The target was the Transposase IS30-like HTH domain-containing protein from Eubacteriales.

Target sequence: MIKILYEHRKIIEEMYNSQVPLSRIAARINVARNTLYKELKRGGVTKPSDLYSADLAQENTVIRQIKRCRFHQIKTGLSEHLTMG

Starting antibody Fv, numbered sequentially along each chain: VH: QVQLVQSGAEVKKPGSSVKVSCKASGYTFTSYDMSWVRQAPGQGLEYLGYIVVLIGTPNYNDKFKGRVTITADKSTSTAYMELSSLRSEDTAVYYCARTNTRGGDGSMDVWGQGTMVTVSS VL: DVVMTQSPLSLPVTLGQPASISCRSSQSVEYENGQSYLYWFQQRPGQSPRRLIYKVSNRDSGVPDRFSGSGSGTDFTLKISRVEAEDVGVYYCMQNSLKPYTFGQGTKLEIK

All structures and outcomes here were computed, and none was measured in an experiment.

## Design 1: light-chain 96

Light-chain p.Asn96Ile, in CDR-L3, was predicted to boost binding over the start and became the running best. Asparagine had hydrogen-bonded to target Arg24 through both side chain and backbone, whereas nonpolar isoleucine kept only the backbone bond. Heavy-chain Gly103 gained a backbone bond to target Glu14, while heavy-chain Arg102 lost its packing and salt bridge there, and heavy-chain Thr101 lost its hydrogen bond to target Arg28. These contacts did not readily explain the gain.

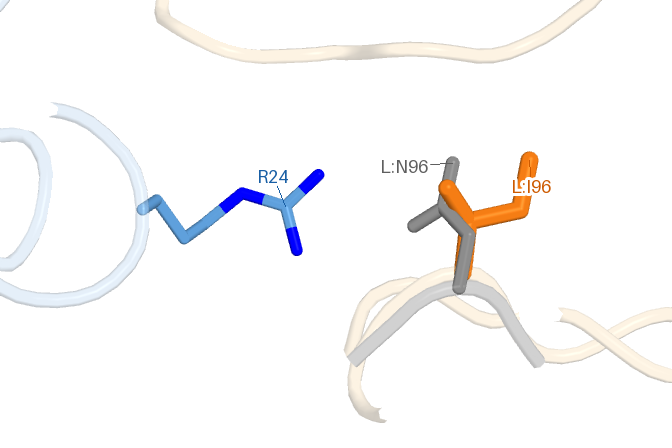
Light-chain p.Asn96Ile beside target Arg24, with the old side chain gray, the new one orange and the target blue. Here and below, any dashes link polar atoms that lie close in one sampled model; the description keeps to bonds found in a majority of the models.

## Design 2: heavy-chain 57, light-chain 31 and 97

With heavy-chain p.Thr57Gln and light-chain p.Tyr31Asn and p.Ser97Gln added, predicted binding was stronger, and all three were carried forward. In CDR-H2, Thr57 had only grazed the target, but the longer glutamine hydrogen-bonded to target His8 and the Ile29 backbone. Light-chain Asn31 kept tyrosine's packing against target Pro21 but not Arg24, and light-chain Gln97 made only glancing contact.

Heavy-chain Tyr50 gained a hydrogen bond to the target backbone at Arg28, as did light-chain Glu32 at Leu22 and Ser23, while heavy-chain Leu54 and Ile55 lost some packing. The reach of Gln57 may have helped, but no substitution was tested alone.

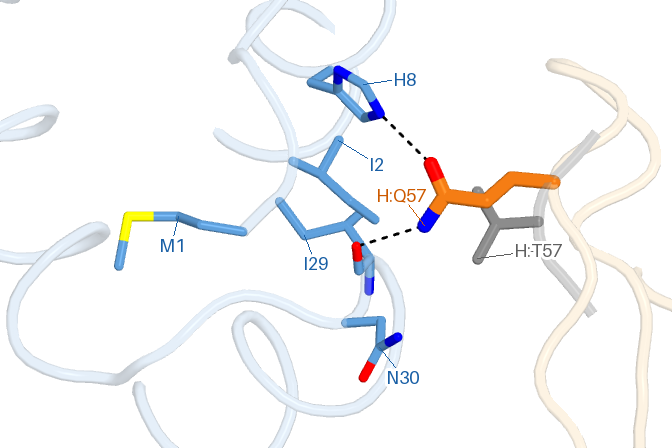
Heavy-chain p.Thr57Gln near target Met1, His8, Ile29 and Asn30.

## Design 3: light-chain 33

Light-chain p.Asn33Asp, in CDR-L1, made predicted binding stronger and joined the running best. Aspartate rested against target Pro21, which asparagine had only brushed. Light-chain Asn31 traded its own Pro21 contact for a hydrogen bond to target Ser23, and both light-chain Gln97 and the heavy-chain Asp105 backbone gained bonds to target Arg24. The negative charge may have suited this arginine-rich surface, although the new aspartate formed no salt bridge.

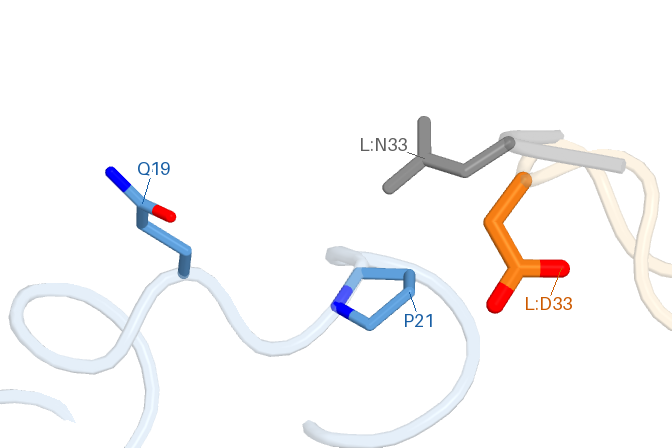
Light-chain p.Asn33Asp with target Gln19 and Pro21.

## Design 4: heavy-chain 104, light-chain 31 and 101

Heavy-chain p.Gly104Ala with light-chain p.Asn31Tyr and p.Tyr101Ala was predicted to diminish binding greatly, leaving the running best unchanged. Previously, the Gly104 backbone had bonded to target Arg24, Asn31 had bonded to target Ser23, and Tyr101 had skimmed target Ala27. The variant could not be placed reliably on the target, so neither its contacts nor the responsible substitution could be identified.

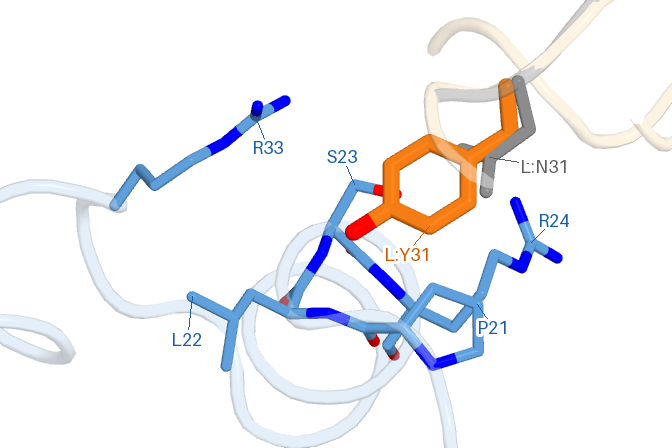
Light-chain p.Asn31Tyr, laid onto the earlier pose, near target Pro21, Ser23 and Arg24.

## Design 5: light-chain 96

Restoring the starting residue with light-chain p.Ile96Asn made predicted binding weaker, so isoleucine stayed. Asparagine recovered its side-chain hydrogen bond to target Arg24, but heavy-chain Asn59 lost its bond to target Asn30, and light-chain Glu32 no longer lay against target Ser23. The extra local bond apparently did not repay the losses elsewhere.

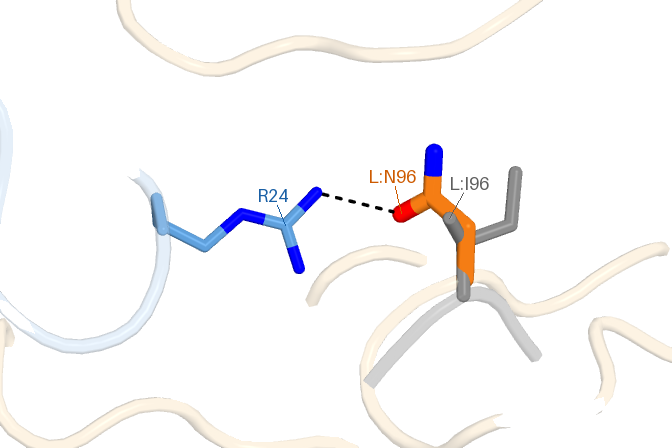
Light-chain p.Ile96Asn next to target Arg24.

## Design 6: light-chain 96

Light-chain p.Ile96Trp was predicted to diminish binding and was not kept. The backbone bond to target Arg24 survived. Heavy-chain Thr101 regained its hydrogen bond to target Arg28, and heavy-chain Arg102 its salt bridge with target Glu14, but heavy-chain Asp105 lost its backbone bond to Arg24. Since isoleucine outperformed both asparagine and tryptophan, a moderately sized nonpolar side chain may have supported the surrounding loops best.

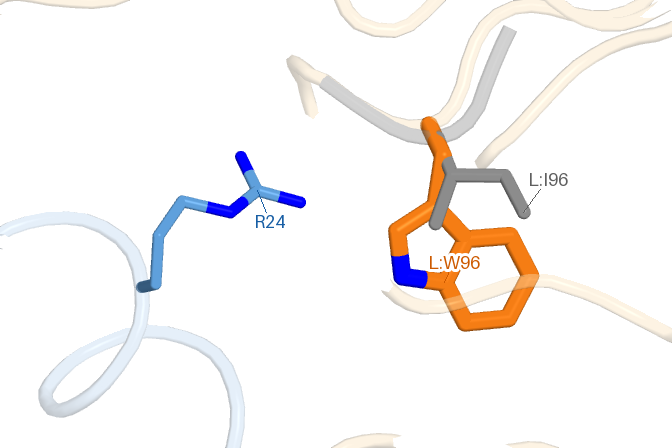
Light-chain p.Ile96Trp alongside target Arg24.

## Design 7: heavy-chain 55

After heavy-chain p.Ile55Trp, in CDR-H2, predicted binding was far weaker than for the running best. Isoleucine had nestled against Glu7 and Ile11 on a target helix, whereas the tryptophan variant yielded no dependable model of the complex. The large, rigid indole may have fitted this patch poorly despite being hydrophobic.

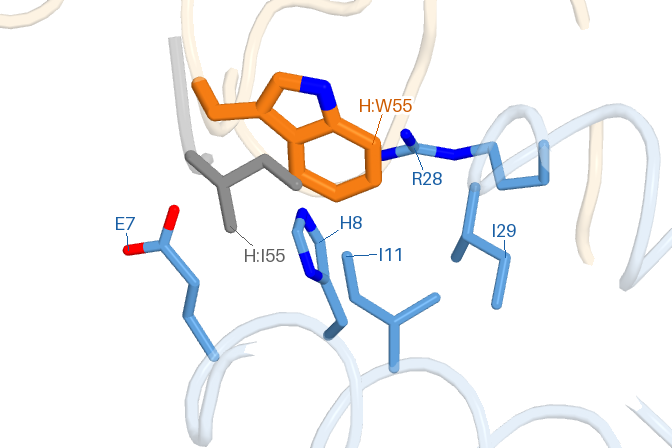
Heavy-chain p.Ile55Trp among target Glu7, His8, Ile11, Arg28 and Ile29.

## Design 8: heavy-chain 104, light-chain 37 and 99

Combining heavy-chain p.Gly104Asp with light-chain p.Tyr37Glu and p.Lys99Trp was predicted to diminish binding sharply, and none was retained. Gly104 and Tyr37 had both engaged target Arg24, while Lys99 had lain against target Ala27 and bonded to its backbone. Acidic residues near an arginine might seem complementary, yet no credible binding arrangement emerged. Lost shape complementarity may have outweighed any attraction, though the three effects could not be separated.

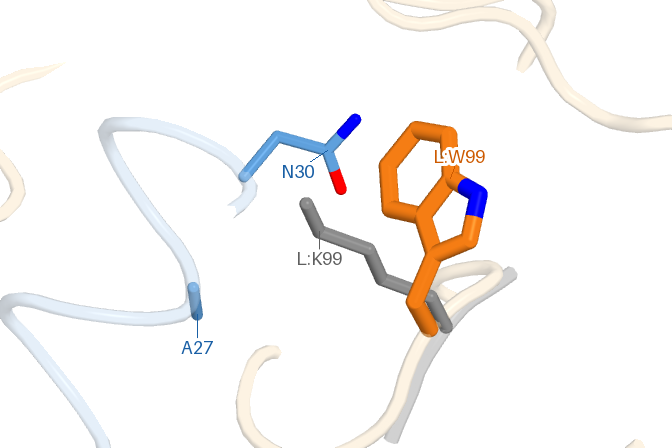
Light-chain p.Lys99Trp, superimposed on the earlier pose, with target Ala27 and Asn30.

## Design 9: heavy-chain 50 and 101, light-chain 37

Heavy-chain p.Tyr50Gln and p.Thr101Ser, together with light-chain p.Tyr37Arg, left predicted binding much weaker and were dropped. Tyr50 and Thr101 had pressed against target Arg28, with Tyr50 also bonding to the target backbone at Ala27 and Arg28. Tyr37 had leaned on target Arg24. The variant's placement was uncertain, so reduced packing and repulsion between arginines were only plausible explanations.

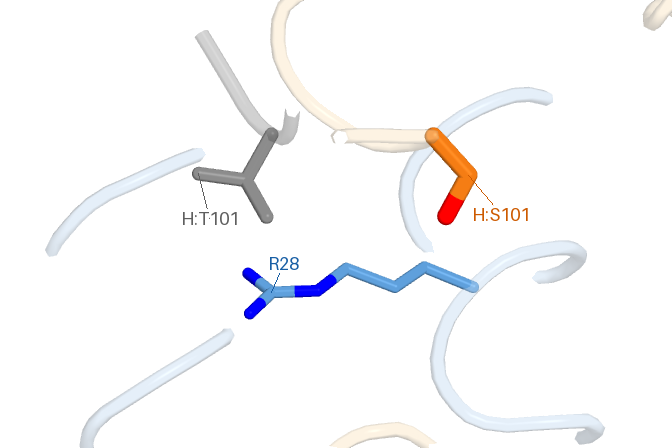
Heavy-chain p.Thr101Ser, overlaid on the earlier pose, beside target Arg28.

## Design 10: light-chain 31

Light-chain p.Asn31Gln was predicted to diminish binding greatly, so asparagine remained. Glutamine preserved the hydrogen bond to target Ser23 and added packing against target Arg24. However, light-chain Gln97 lost its bond to Arg24, light-chain Glu32 its packing with Ser23, and heavy-chain Asn59 its bond to target Asn30. One extra methylene seemed enough to unsettle the surrounding network.

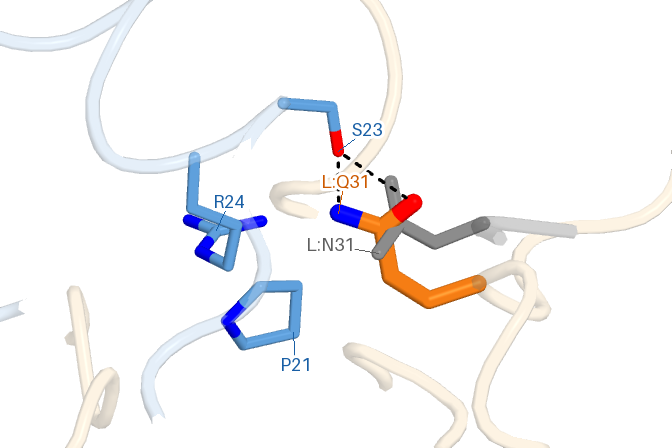
Light-chain p.Asn31Gln with target Pro21, Ser23 and Arg24.

## Design 11: heavy-chain 33

With heavy-chain p.Asp33Tyr, in CDR-H1, predicted binding was far weaker, and the running best stood. Aspartate had formed a salt bridge with target Arg28. The antibody now adopted a different pose, in which tyrosine lay against target Gln19 and hydrogen-bonded to its backbone. The shift suggested that the charge pair had helped orient the antibody.

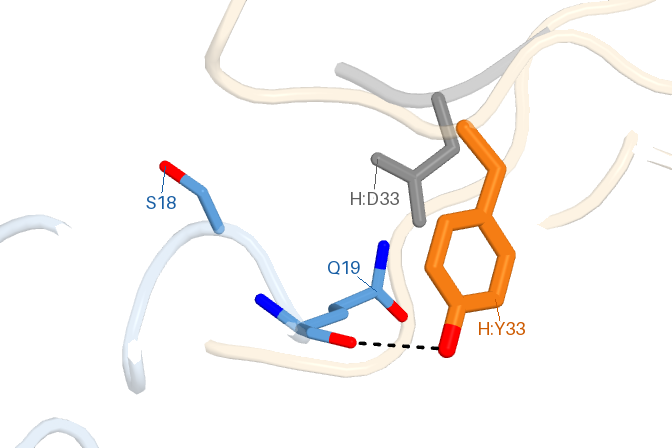
Heavy-chain p.Asp33Tyr near target Ser18 and Gln19, with the old binder laid onto the new pose.

## Design 12: light-chain 37

Light-chain p.Tyr37Gln, in CDR-L1, gave much weaker predicted binding and was set aside. Tyrosine had packed against target Arg24, and with glutamine the complex could not be modelled reliably. An aromatic ring offers arginine a broad, flat surface, which glutamine lacks, as did the glutamate and arginine tried earlier in combinations. Losing that surface was a likely cause.

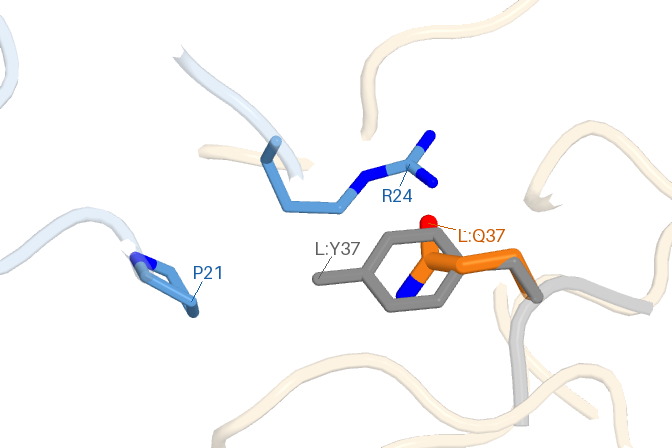
Light-chain p.Tyr37Gln, placed on the earlier pose, with target Pro21 and Arg24.

## Design 13: heavy-chain 104

In CDR-H3, heavy-chain p.Gly104Tyr was predicted to diminish binding severely, so glycine stayed. Its backbone had bonded to target Arg24, whereas tyrosine made no lasting target contact. Light-chain Glu32 also lost its bond to the target Leu22 backbone. The loop may have needed glycine's small size or flexibility, consistent with the combinations that put alanine or aspartate here.

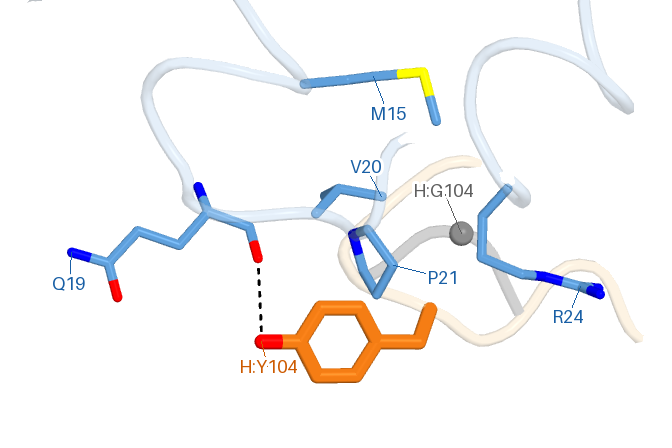
Heavy-chain p.Gly104Tyr near target Met15, Gln19, Val20, Pro21 and Arg24.

## Design 14: light-chain 99

Light-chain p.Lys99Leu, in CDR-L3, made predicted binding far weaker and was not adopted. Lysine had both touched target Ala27 and hydrogen-bonded to its backbone. Leucine can supply nonpolar contact but has no side-chain donor, which may explain the loss, although its position on the target was too uncertain to confirm this.

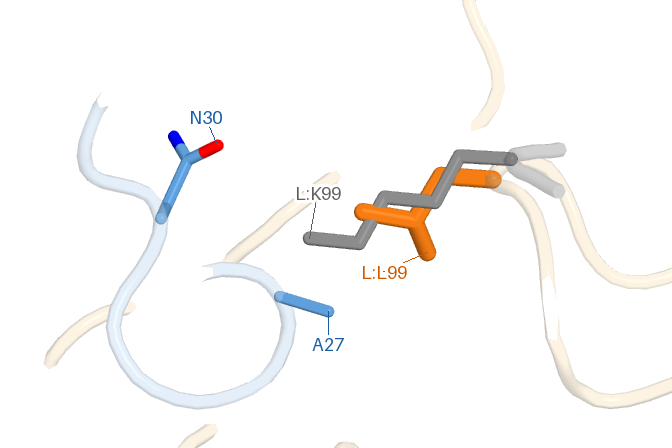
Light-chain p.Lys99Leu, laid onto the earlier pose, beside target Ala27 and Asn30.

## Design 15: heavy-chain 55

Heavy-chain p.Ile55His was predicted to diminish binding greatly relative to the running best. Isoleucine had packed against target Glu7 and Ile11, but histidine gave no trustworthy pose. Together with the tryptophan result, this suggested that the patch preferred a branched aliphatic side chain to a flat ring.

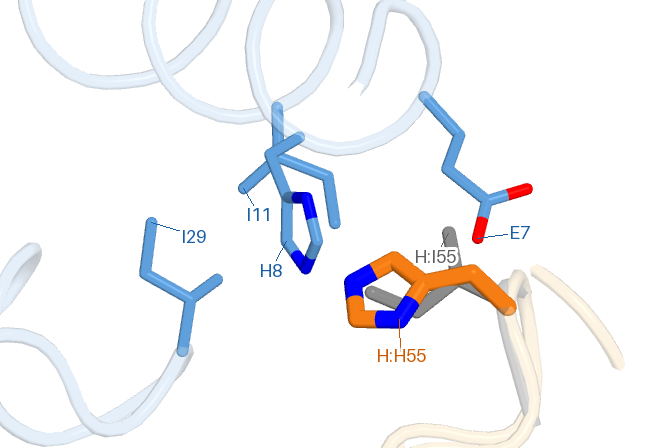
Heavy-chain p.Ile55His, overlaid on the earlier pose, with target Glu7, His8, Ile11 and Ile29.

## Design 16: heavy-chain 54, 55 and 103

When heavy-chain p.Leu54Val, p.Ile55His and p.Gly103Met were combined, predicted binding was far weaker, and the running best was kept. Leu54 and Ile55 had shared contact with target Ile11, while Gly103 had just brushed target Val20 and Pro21. No reliable complex was obtained. Histidine alone had already caused a large loss, so little could be inferred about the other two substitutions.

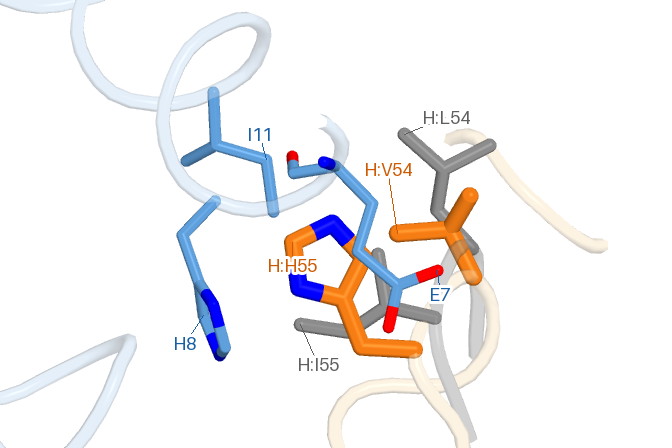
Heavy-chain p.Ile55His and p.Leu54Val, superimposed on the earlier pose, near target Glu7, His8 and Ile11.

## What the predictions favored

Design 3 ranked best overall, with far stronger predicted binding than the start. It carried heavy-chain p.Thr57Gln and light-chain p.Tyr31Asn, p.Asn33Asp, p.Asn96Ile and p.Ser97Gln.

Final sequence: VH: QVQLVQSGAEVKKPGSSVKVSCKASGYTFTSYDMSWVRQAPGQGLEYLGYIVVLIGQPNYNDKFKGRVTITADKSTSTAYMELSSLRSEDTAVYYCARTNTRGGDGSMDVWGQGTMVTVSS VL: DVVMTQSPLSLPVTLGQPASISCRSSQSVENEDGQSYLYWFQQRPGQSPRRLIYKVSNRDSGVPDRFSGSGSGTDFTLKISRVEAEDVGVYYCMQIQLKPYTFGQGTKLEIK

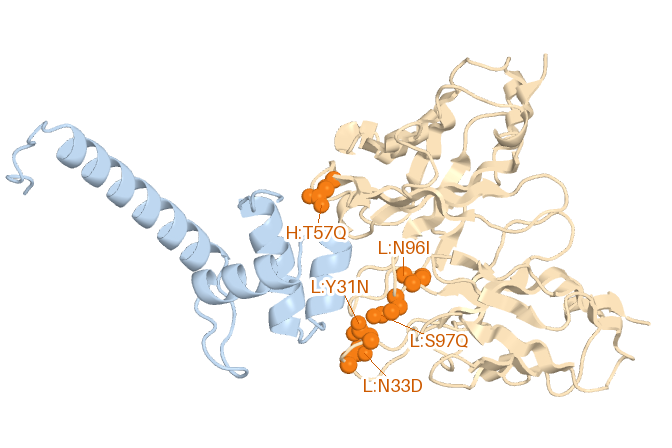
The whole final complex, with the target pale blue, the binder pale orange and side chains that differ from the start as orange spheres.

The predictions favored an interface built around two target arginines. Target Arg28 was best served by an acidic partner, heavy-chain Asp33, with packing from heavy-chain Tyr50, Val52 and Thr101. Target Arg24 favored an aromatic ring at light-chain 37 and glycine at heavy-chain 104, supported by a medium-sized aliphatic residue at light-chain 96.

Around these, the models preferred aliphatic heavy-chain Ile55 against target Glu7 and Ile11, a long hydrogen-bond donor at light-chain 99 for target Ala27, a short amide at light-chain 31 for target Ser23, and aspartate at light-chain 33 beside target Pro21. Heavy-chain Gln57 and Asn59 added hydrogen bonds, and light-chain Glu32 a salt bridge with target Arg33, though none was varied alone.

The predictions argued against rings at heavy-chain 55, bulk at heavy-chain 104, lengthening light-chain Asn31, and giving up heavy-chain Asp33 or light-chain Tyr37 or Lys99. They also disfavored gaining one local contact at the expense of the surrounding network.